Client: The target is a DUF551 domain-containing protein from Enterobacterales, and the binder is a nanobody, numbered sequentially along the chain shown. Here are the two sequences.

Target: MSEWIKCSERMPELKQEVLCVNEWGDYEAALYDVGYIPGPPFFATSAGEFHPTHWMPLPEPPEENQG

Starting design: EVQLLESGGGLVQAGDSLRLSCAASGRDFSKRDIGWFRQAPGKEREFVAAIRHILGIPYYADSVKGRFTISRDNAKNTVYLQMNSLKPEDTAIYYCAAEDPDLGYSDDPQKNFGYWGQGTQVTVSS

Predicted starting complex, target first:
Amino acid sequence: MSEWIKCSERMPELKQEVLCVNEWGDYEAALYDVGYIPGPPFFATSAGEFHPTHWMPLPEPPEENQG
Amino acid sequence: EVQLLESGGGLVQAGDSLRLSCAASGRDFSKRDIGWFRQAPGKEREFVAAIRHILGIPYYADSVKGRFTISRDNAKNTVYLQMNSLKPEDTAIYYCAAEDPDLGYSDDPQKNFGYWGQGTQVTVSS
């Protein structure tokens, strides 16, 4: 089982896809990204920037869906 | 290699809407980040909006947030820019562009995009 990584301890690599969770238990799939305006990296979702407390790498898709 | 063809530009009045289309041909459209840029006379080309292929994440310049919406339809190999509440300041040639991963990443958004359309004119009169 993958373990949660605390954002306070380690951030993902740029362009890494992650599953993340905030302090209220909301889960989001996100991209650790930079925008098109100068600034630090952030967790990007289709609904905007997400502010998680923990993240983990997304598991690989099932093999039947990878084709 | 990717070929891009913009359409949907025109002459409109302030407050009107227009929808731009960027039709793409070539390999792997669904795996490319697509952007819209614009250039007004005598000004440098500036970023307007982009959409990542990963999760469909949209990005907007501050000057267009809340008014413009970017979207993509991978089945049609097309990206759209819906432009609402147009202002005279939006007058420009609008260019569609696709990222080229072989160029690497840069602080300048235009340098991330290696494939460009010829542009479509949008003119907003007061």

How does the starting design sit?

Consultant: First, a caution: the structures here are computer models, and every statement about binding is a prediction from them, not a measurement. In the model, CDR2 carries much of the interface. The binder's Arg52 forms a salt bridge with the target's Asp33 and hydrogen-bonds to Tyr36 and the backbone of Val34, though it also sits near the like-charged Lys15. Tyr59 hydrogen-bonds to the target's Asp33 and lies against Gly35, Tyr36 and Phe42. Ile54 touches Glu17 and Leu31, Leu55 covers Ala29 and Ala30, Ile57 meets Leu31, Ala44 and Thr45, and Pro58 rests on Ser46. The target's Tyr36 is a hub: framework Phe47, CDR2 Ala50, and CDR3 Pro109 and Phe113 all lie against it, and CDR3 Glu99 hydrogen-bonds to it. CDR3 Tyr105 reaches Lys15.

Client: Start with two CDR2 replacements, Ile54His and Tyr59Trp. Would this design hurt the binder's grip on the target?

Consultant: Yes, it is predicted to weaken binding, so the starting design remains the current lead. His54 keeps the contacts with the target's Glu17 and Leu31. Trp59 still covers Tyr36 and Phe42 and adds Ala44 and Gly48, but loses Gly35 and the hydrogen bond to Asp33. Losing that polar link may outweigh the extra surface, though the two replacements aren't separated.

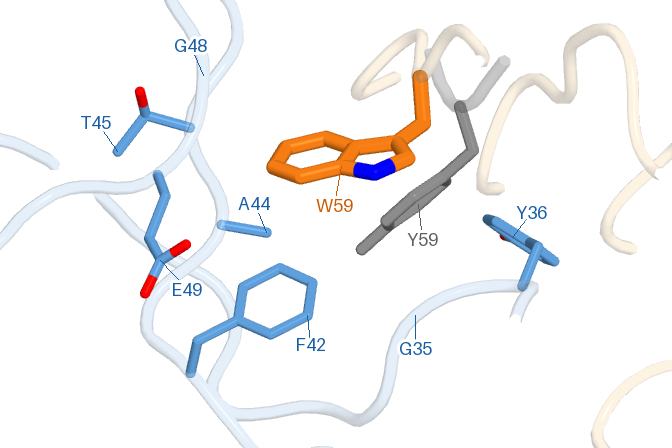
Tyr59Trp near the target's Tyr36, Phe42, Ala44 and Gly48, with the old side chain in gray, the new one in orange and the target's residues in blue. These views use one predicted model apiece and draw its polar contacts as dashes; the text goes by what most predictions agree on, which may be fewer bonds.

Client: Next, Asp33Glu in CDR1 with Pro109Ala in CDR3. Rate the pair: helps, hurts or neutral?

Consultant: Hurts, and by a large predicted margin; the current lead stands. The binder's Asp33 makes only slight contact with the target's Tyr36, while Pro109 lies squarely against it. The model finds no dependable placement for the new pair, so there are no new contacts to compare. Alanine offers less surface to Tyr36 than proline, which may contribute, but the pair can't be split.

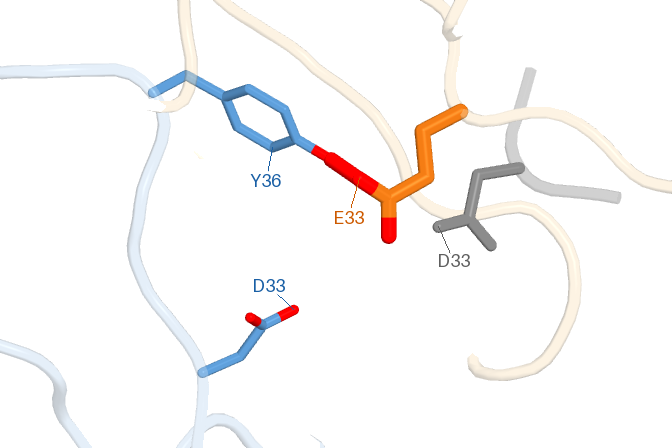
Asp33Glu in the binder, near the target's Tyr36 and Asp33.

Client: Now Arg52Asn in CDR2, with Glu99Val and Phe113Val in CDR3. Is this design bad news for the binding of the binder?

Consultant: Yes, bad news: predicted binding falls far below the current lead, which is kept. Arg52 supplies the salt bridge to the target's Asp33, Glu99 a hydrogen bond to Tyr36, and Phe113 an aromatic face against Tyr36. Asparagine has no charge to pair with Asp33, a likely part of the loss. The variant's own pose is too uncertain to read, and the three shares are unknown.

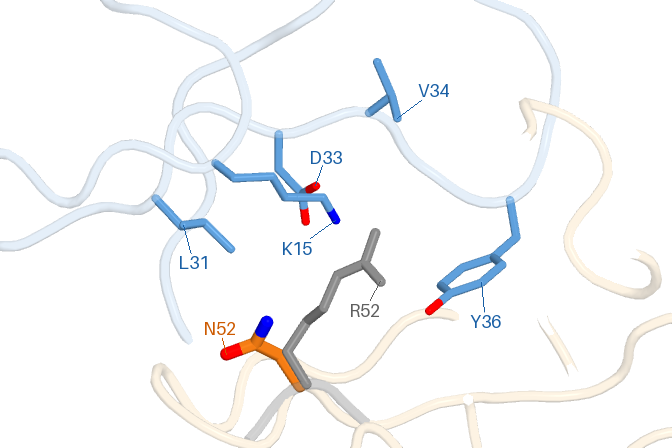
Arg52Asn laid onto the earlier design's pose, near the target's Asp33, Val34 and Tyr36.

Client: Back to CDR2, with Ile54Arg and Tyr59Lys. I'd be obliged to know whether this improves the affinity of the binder for the target.

Consultant: No, predicted affinity drops sharply, and the current lead is unchanged. Ile54 gives up a greasy contact with Glu17 and Leu31, and Tyr59 gives up its ring against Gly35, Tyr36 and Phe42. Lysine could in principle attract the target's Asp33, but it has no aromatic ring, which may matter more here. No trustworthy arrangement emerges for either new side chain.

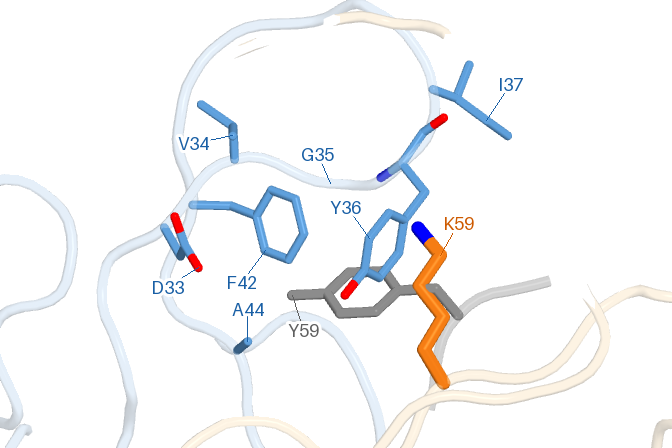
Tyr59Lys near the target's Asp33, Gly35, Tyr36 and Phe42.

Client: Consider Asp33Ala in CDR1, Ile57Arg in CDR2 and Pro109Ile in CDR3. Would they hurt the grip on the target?

Consultant: Yes, the design is predicted to bind far more weakly, and the current lead holds. Ile57 sits against the target's Leu31, Ala44 and Thr45, a mostly nonpolar patch where a charged arginine is probably unwelcome. Asp33 makes little contact at this stage, and Pro109 lies on Tyr36. The new pose is unreliable, so blame can't be divided.

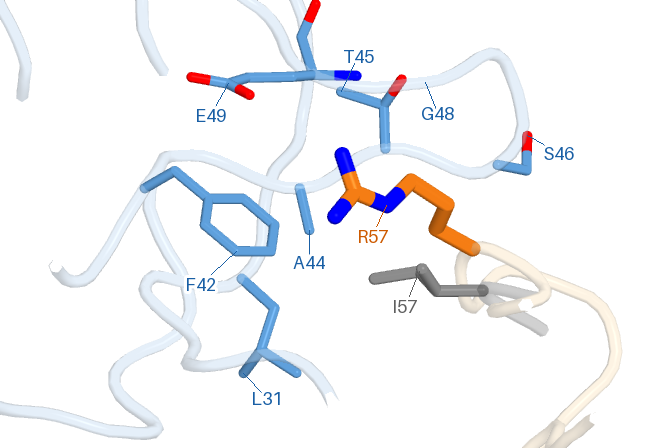
Ile57Arg laid onto the earlier design's pose, near the target's Leu31, Ala44 and Thr45.

Client: Take Asp33Trp in CDR1, Arg52Asn in CDR2 and Tyr105Phe in CDR3. Helps, hurts or neutral?

Consultant: Hurts, with another large predicted loss, so the current lead stays. Arg52's salt bridge to the target's Asp33 is again at stake, and asparagine can't replace that charge. Trp33 is a much bulkier side chain than the aspartate it replaces, and Phe105 lacks the hydroxyl of the tyrosine that touches Lys15. With no clear pose, the individual effects remain open.

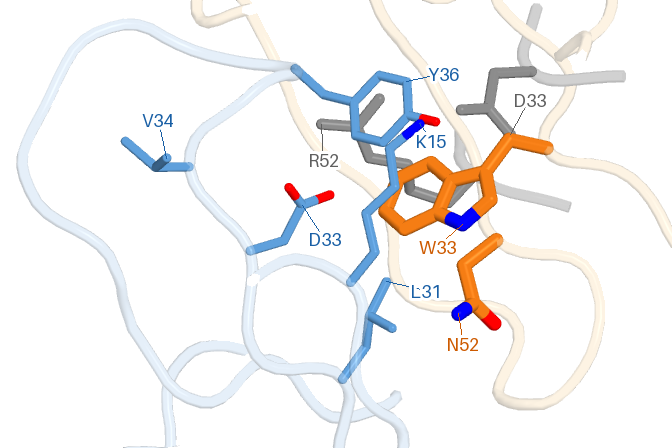
Arg52Asn and Asp33Trp in the binder, near the target's Lys15, Asp33 and Tyr36.

Client: Three replacements within CDR2: Arg52Tyr, Leu55Met and Tyr59Asp. Is this bad news for binding?

Consultant: Yes, predicted binding is far worse, and the current lead is retained. Asp59 would put a negative charge where Tyr59 meets the target's own negative Asp33, while Tyr52 removes the positive charge that pairs with that same residue. Both changes plausibly work against Asp33. Leu55, which covers Ala29 and Ala30, changes too, and its share is unknown. The model doesn't settle the new contacts.

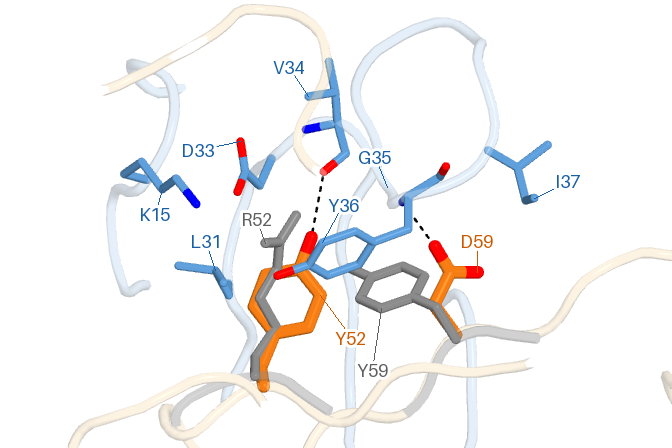
Arg52Tyr and Tyr59Asp near the target's Asp33, Val34, Gly35 and Tyr36.

Client: Tyr59Ile in CDR2 with Tyr105Trp in CDR3. Does this improve the affinity for the target?

Consultant: No, predicted affinity falls steeply; the current lead is the same. Isoleucine is greasy but has neither the ring that lies on Tyr36 and Phe42 nor a group to hydrogen-bond with the target's Asp33. Tyr105, the Lys15 neighbor, becomes larger. The variant has no well-defined pose, and this pair alone doesn't say which change matters.

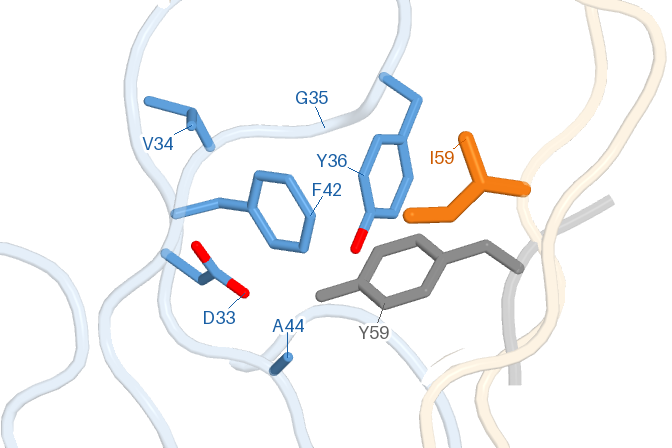
Tyr59Ile, from the design that also carries Tyr105Trp, near the target's Asp33, Tyr36 and Phe42.

Client: A single CDR2 replacement, Ile54Gln. Would it hurt the binder's grip on the target?

Consultant: No, it is predicted to improve it, and the Ile54Gln design becomes the current lead. Gln54 keeps the contacts with Glu17 and Leu31 and adds hydrogen bonds to Glu17 and to the backbone of Lys15. An uncharged polar side chain seems to suit this mixed spot. Elsewhere, the binder's Asp33 gains a salt bridge with Lys15, while Glu99 loses its hydrogen bond to Tyr36.

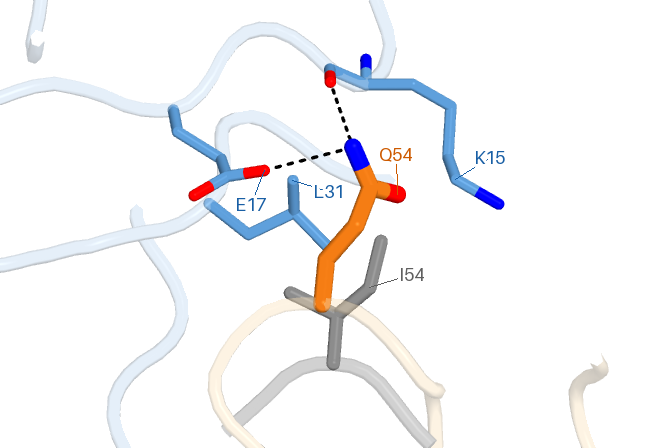
Ile54Gln near the target's Lys15, Glu17 and Leu31.

Client: On that lead, Tyr59Ile in CDR2 by itself. Helps, hurts or neutral?

Consultant: Hurts, by a large predicted margin, and the Ile54Gln design remains the current lead. Here nothing else changes, so the loss belongs to position 59. Tyr59 offers both a ring against Gly35, Tyr36 and Phe42 and a hydrogen bond to the target's Asp33; isoleucine can supply neither. Its modelled position is not dependable.

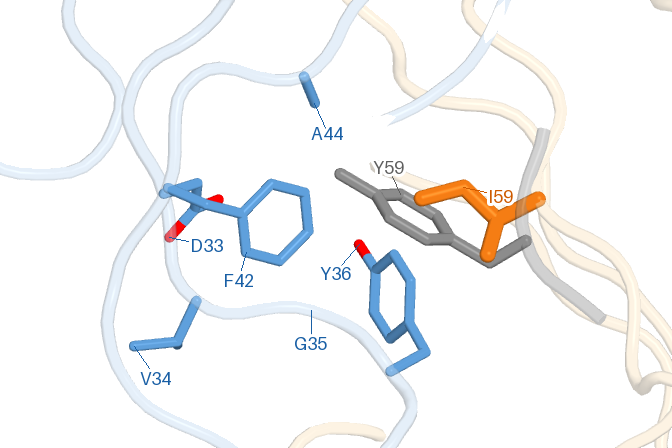
Tyr59Ile as a single replacement, near the target's Asp33, Gly35, Tyr36 and Phe42.

Client: Another single CDR2 replacement, Ile57Tyr. Is it bad news for binding?

Consultant: Yes, predicted binding is far worse, so the current lead doesn't move. Ile57 fits against Leu31, Ala44 and Thr45. Tyrosine is larger and more polar, and probably doesn't suit the space that isoleucine fills. The new contacts can't be read with any assurance, but the cost is isolated to this position.

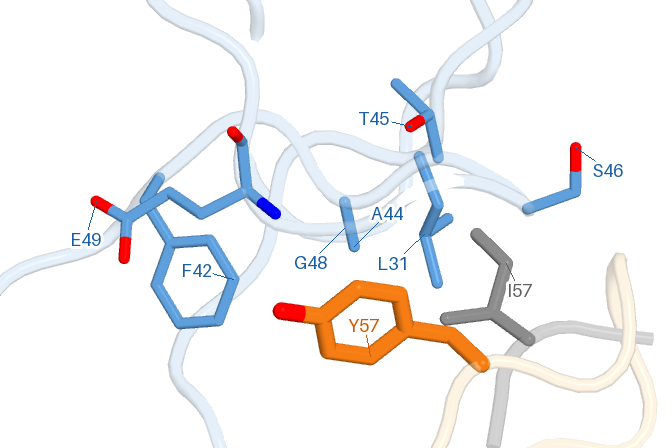
Ile57Tyr near the target's Leu31, Ala44 and Thr45.

Client: And Tyr59Val in CDR2, alone. Does it improve the affinity for the target?

Consultant: No, predicted affinity drops heavily, and the current lead stays. Valine is smaller still than isoleucine and likewise lacks the ring and the hydrogen-bonding group that tyrosine presents to Tyr36, Phe42 and the target's Asp33. That shared lack is the likely reason, although the variant's pose is unclear.

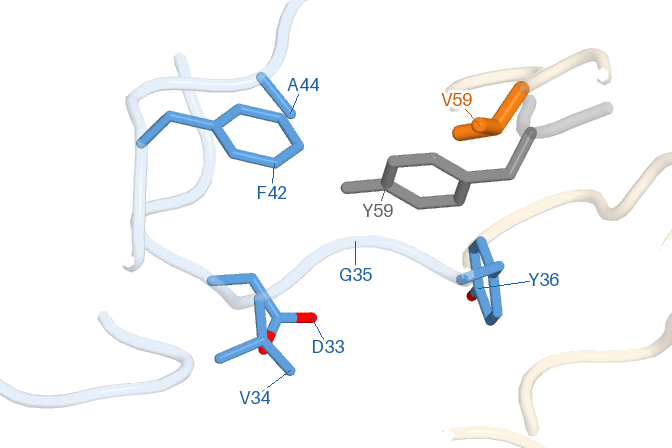
Tyr59Val near the target's Asp33, Gly35, Tyr36 and Phe42.

Client: Two CDR3 replacements, Pro101Leu and Asn112Leu. Would they hurt the grip on the target?

Consultant: No, they are predicted to improve it, and both are carried into the new current lead. Neither original residue has a steady contact with the target. Leu112 now lies against Tyr36, a plausible gain of greasy surface, whereas Leu101 still touches nothing consistently. The two aren't tested apart, so Leu112 can't claim all the credit.

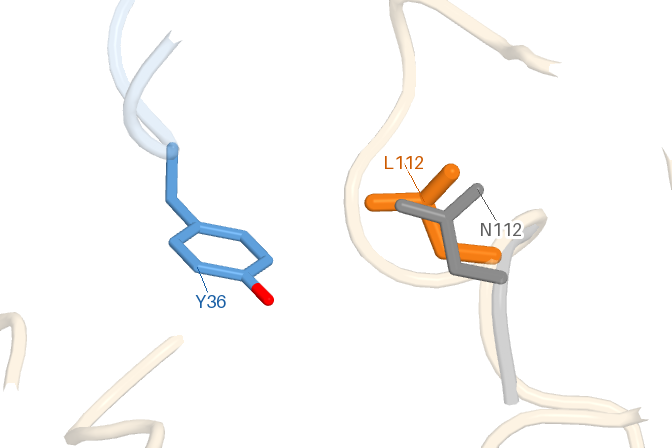
Asn112Leu near the target's Tyr36.

Client: In CDR2, Ile57Leu with Pro58Ala. Helps, hurts or neutral?

Consultant: Hurts, with a large predicted loss; the current lead is kept. Leu57 retains the contacts with Leu31, Ala44 and Thr45, but Ala58 loses Pro58's contact with Ser46, perhaps because it is smaller. Nearby, Arg52 loses its hydrogen bond to the Val34 backbone and touches Lys15, Gln54 loses its hydrogen bond to Glu17, and Leu55 leaves Glu17. Which replacement sets this off is unresolved.

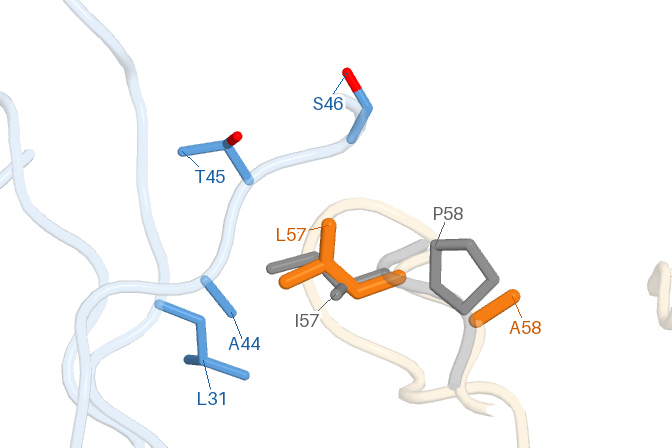
Ile57Leu and Pro58Ala near the target's Leu31, Ala44, Thr45 and Ser46.

Client: Asp33His in CDR1, with Ala50Glu and Tyr59Leu in CDR2. Is this bad news for binding?

Consultant: Yes, predicted binding is far worse, and the current lead stands. The binder's Asp33 now forms a salt bridge with Lys15, which histidine is poorly suited to replace. Ala50 is a small contact on Tyr36, and glutamate there is larger and charged. Leu59 lacks tyrosine's ring and hydroxyl. All three may contribute, but the model gives no firm pose to apportion the loss.

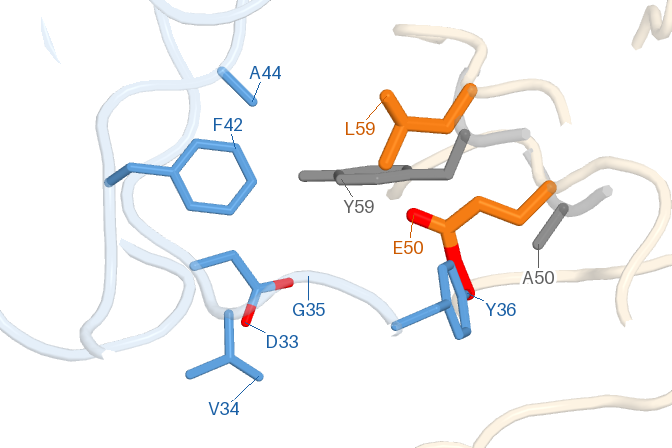
Tyr59Leu and Ala50Glu near the target's Asp33, Gly35, Tyr36 and Phe42.

Client: Asp28Thr and Ile34Met in CDR1, with Gly114Ala in CDR3. Does this design improve the affinity for the target?

Consultant: Yes, predicted affinity improves, and all three replacements join the current lead. None of these positions has a steady target contact before or after. The hydrogen bond from the binder's Glu99 to Tyr36 returns, but the contacts don't show how the replacements bring that about, or which of them matters.

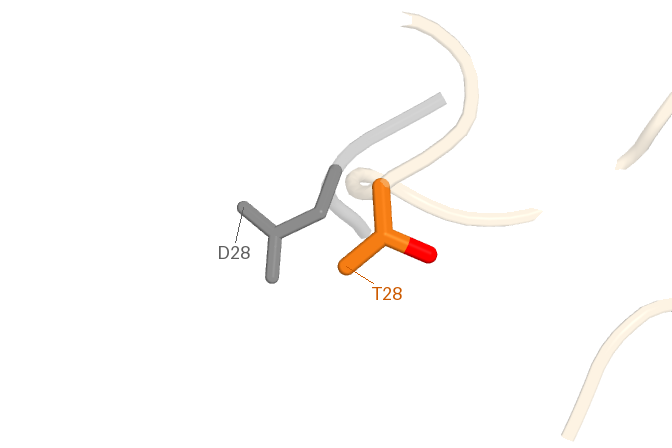
Asp28Thr in CDR1, with no target residue close enough to be drawn.

Client: Which design is best overall?

Consultant: This last one, predicted to bind far better than the starting design, through an interface modelled with moderate confidence. It carries Asp28Thr, Ile34Met, Ile54Gln, Pro101Leu, Asn112Leu and Gly114Ala.

Final design: EVQLLESGGGLVQAGDSLRLSCAASGRTFSKRDMGWFRQAPGKEREFVAAIRHQLGIPYYADSVKGRFTISRDNAKNTVYLQMNSLKPEDTAIYYCAAEDLDLGYSDDPQKLFAYWGQGTQVTVSS

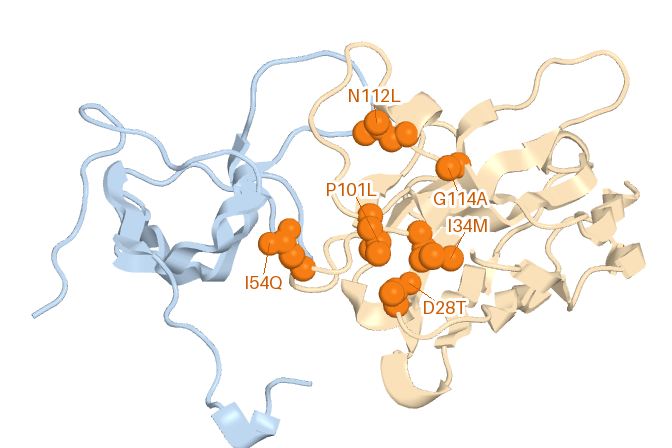
The whole final complex, with the target in pale blue, the binder in pale orange and the side chains that differ from the start as orange spheres.

Client: So what does this target want from a binder?

Consultant: The predictions favor tyrosine at position 59, an aromatic ring for Tyr36 and Phe42 with a polar end for the target's Asp33. Isoleucine and valine each fail there alone, and no other residue tried there helps in combination. Position 57 favors isoleucine: tyrosine alone is costly, and arginine and leucine appear only in losing combinations. Position 54 favors neutral, polar glutamine, beside Glu17 and Lys15.

Other lessons are less certain, because the replacements came in groups. Keeping Arg52 for the target's Asp33 looks wise, as does keeping the binder's Asp33 for Lys15. Around Tyr36, the predictions favor a snug, largely nonpolar surround from Phe47, Ala50, Pro109, Leu112 and Phe113, with Glu99 adding a hydrogen bond. Pro58 is probably worth keeping against Ser46. What to avoid is stripping the ring from position 59, putting charge or extra bulk at position 57, or giving up the charges that face Asp33 and Lys15.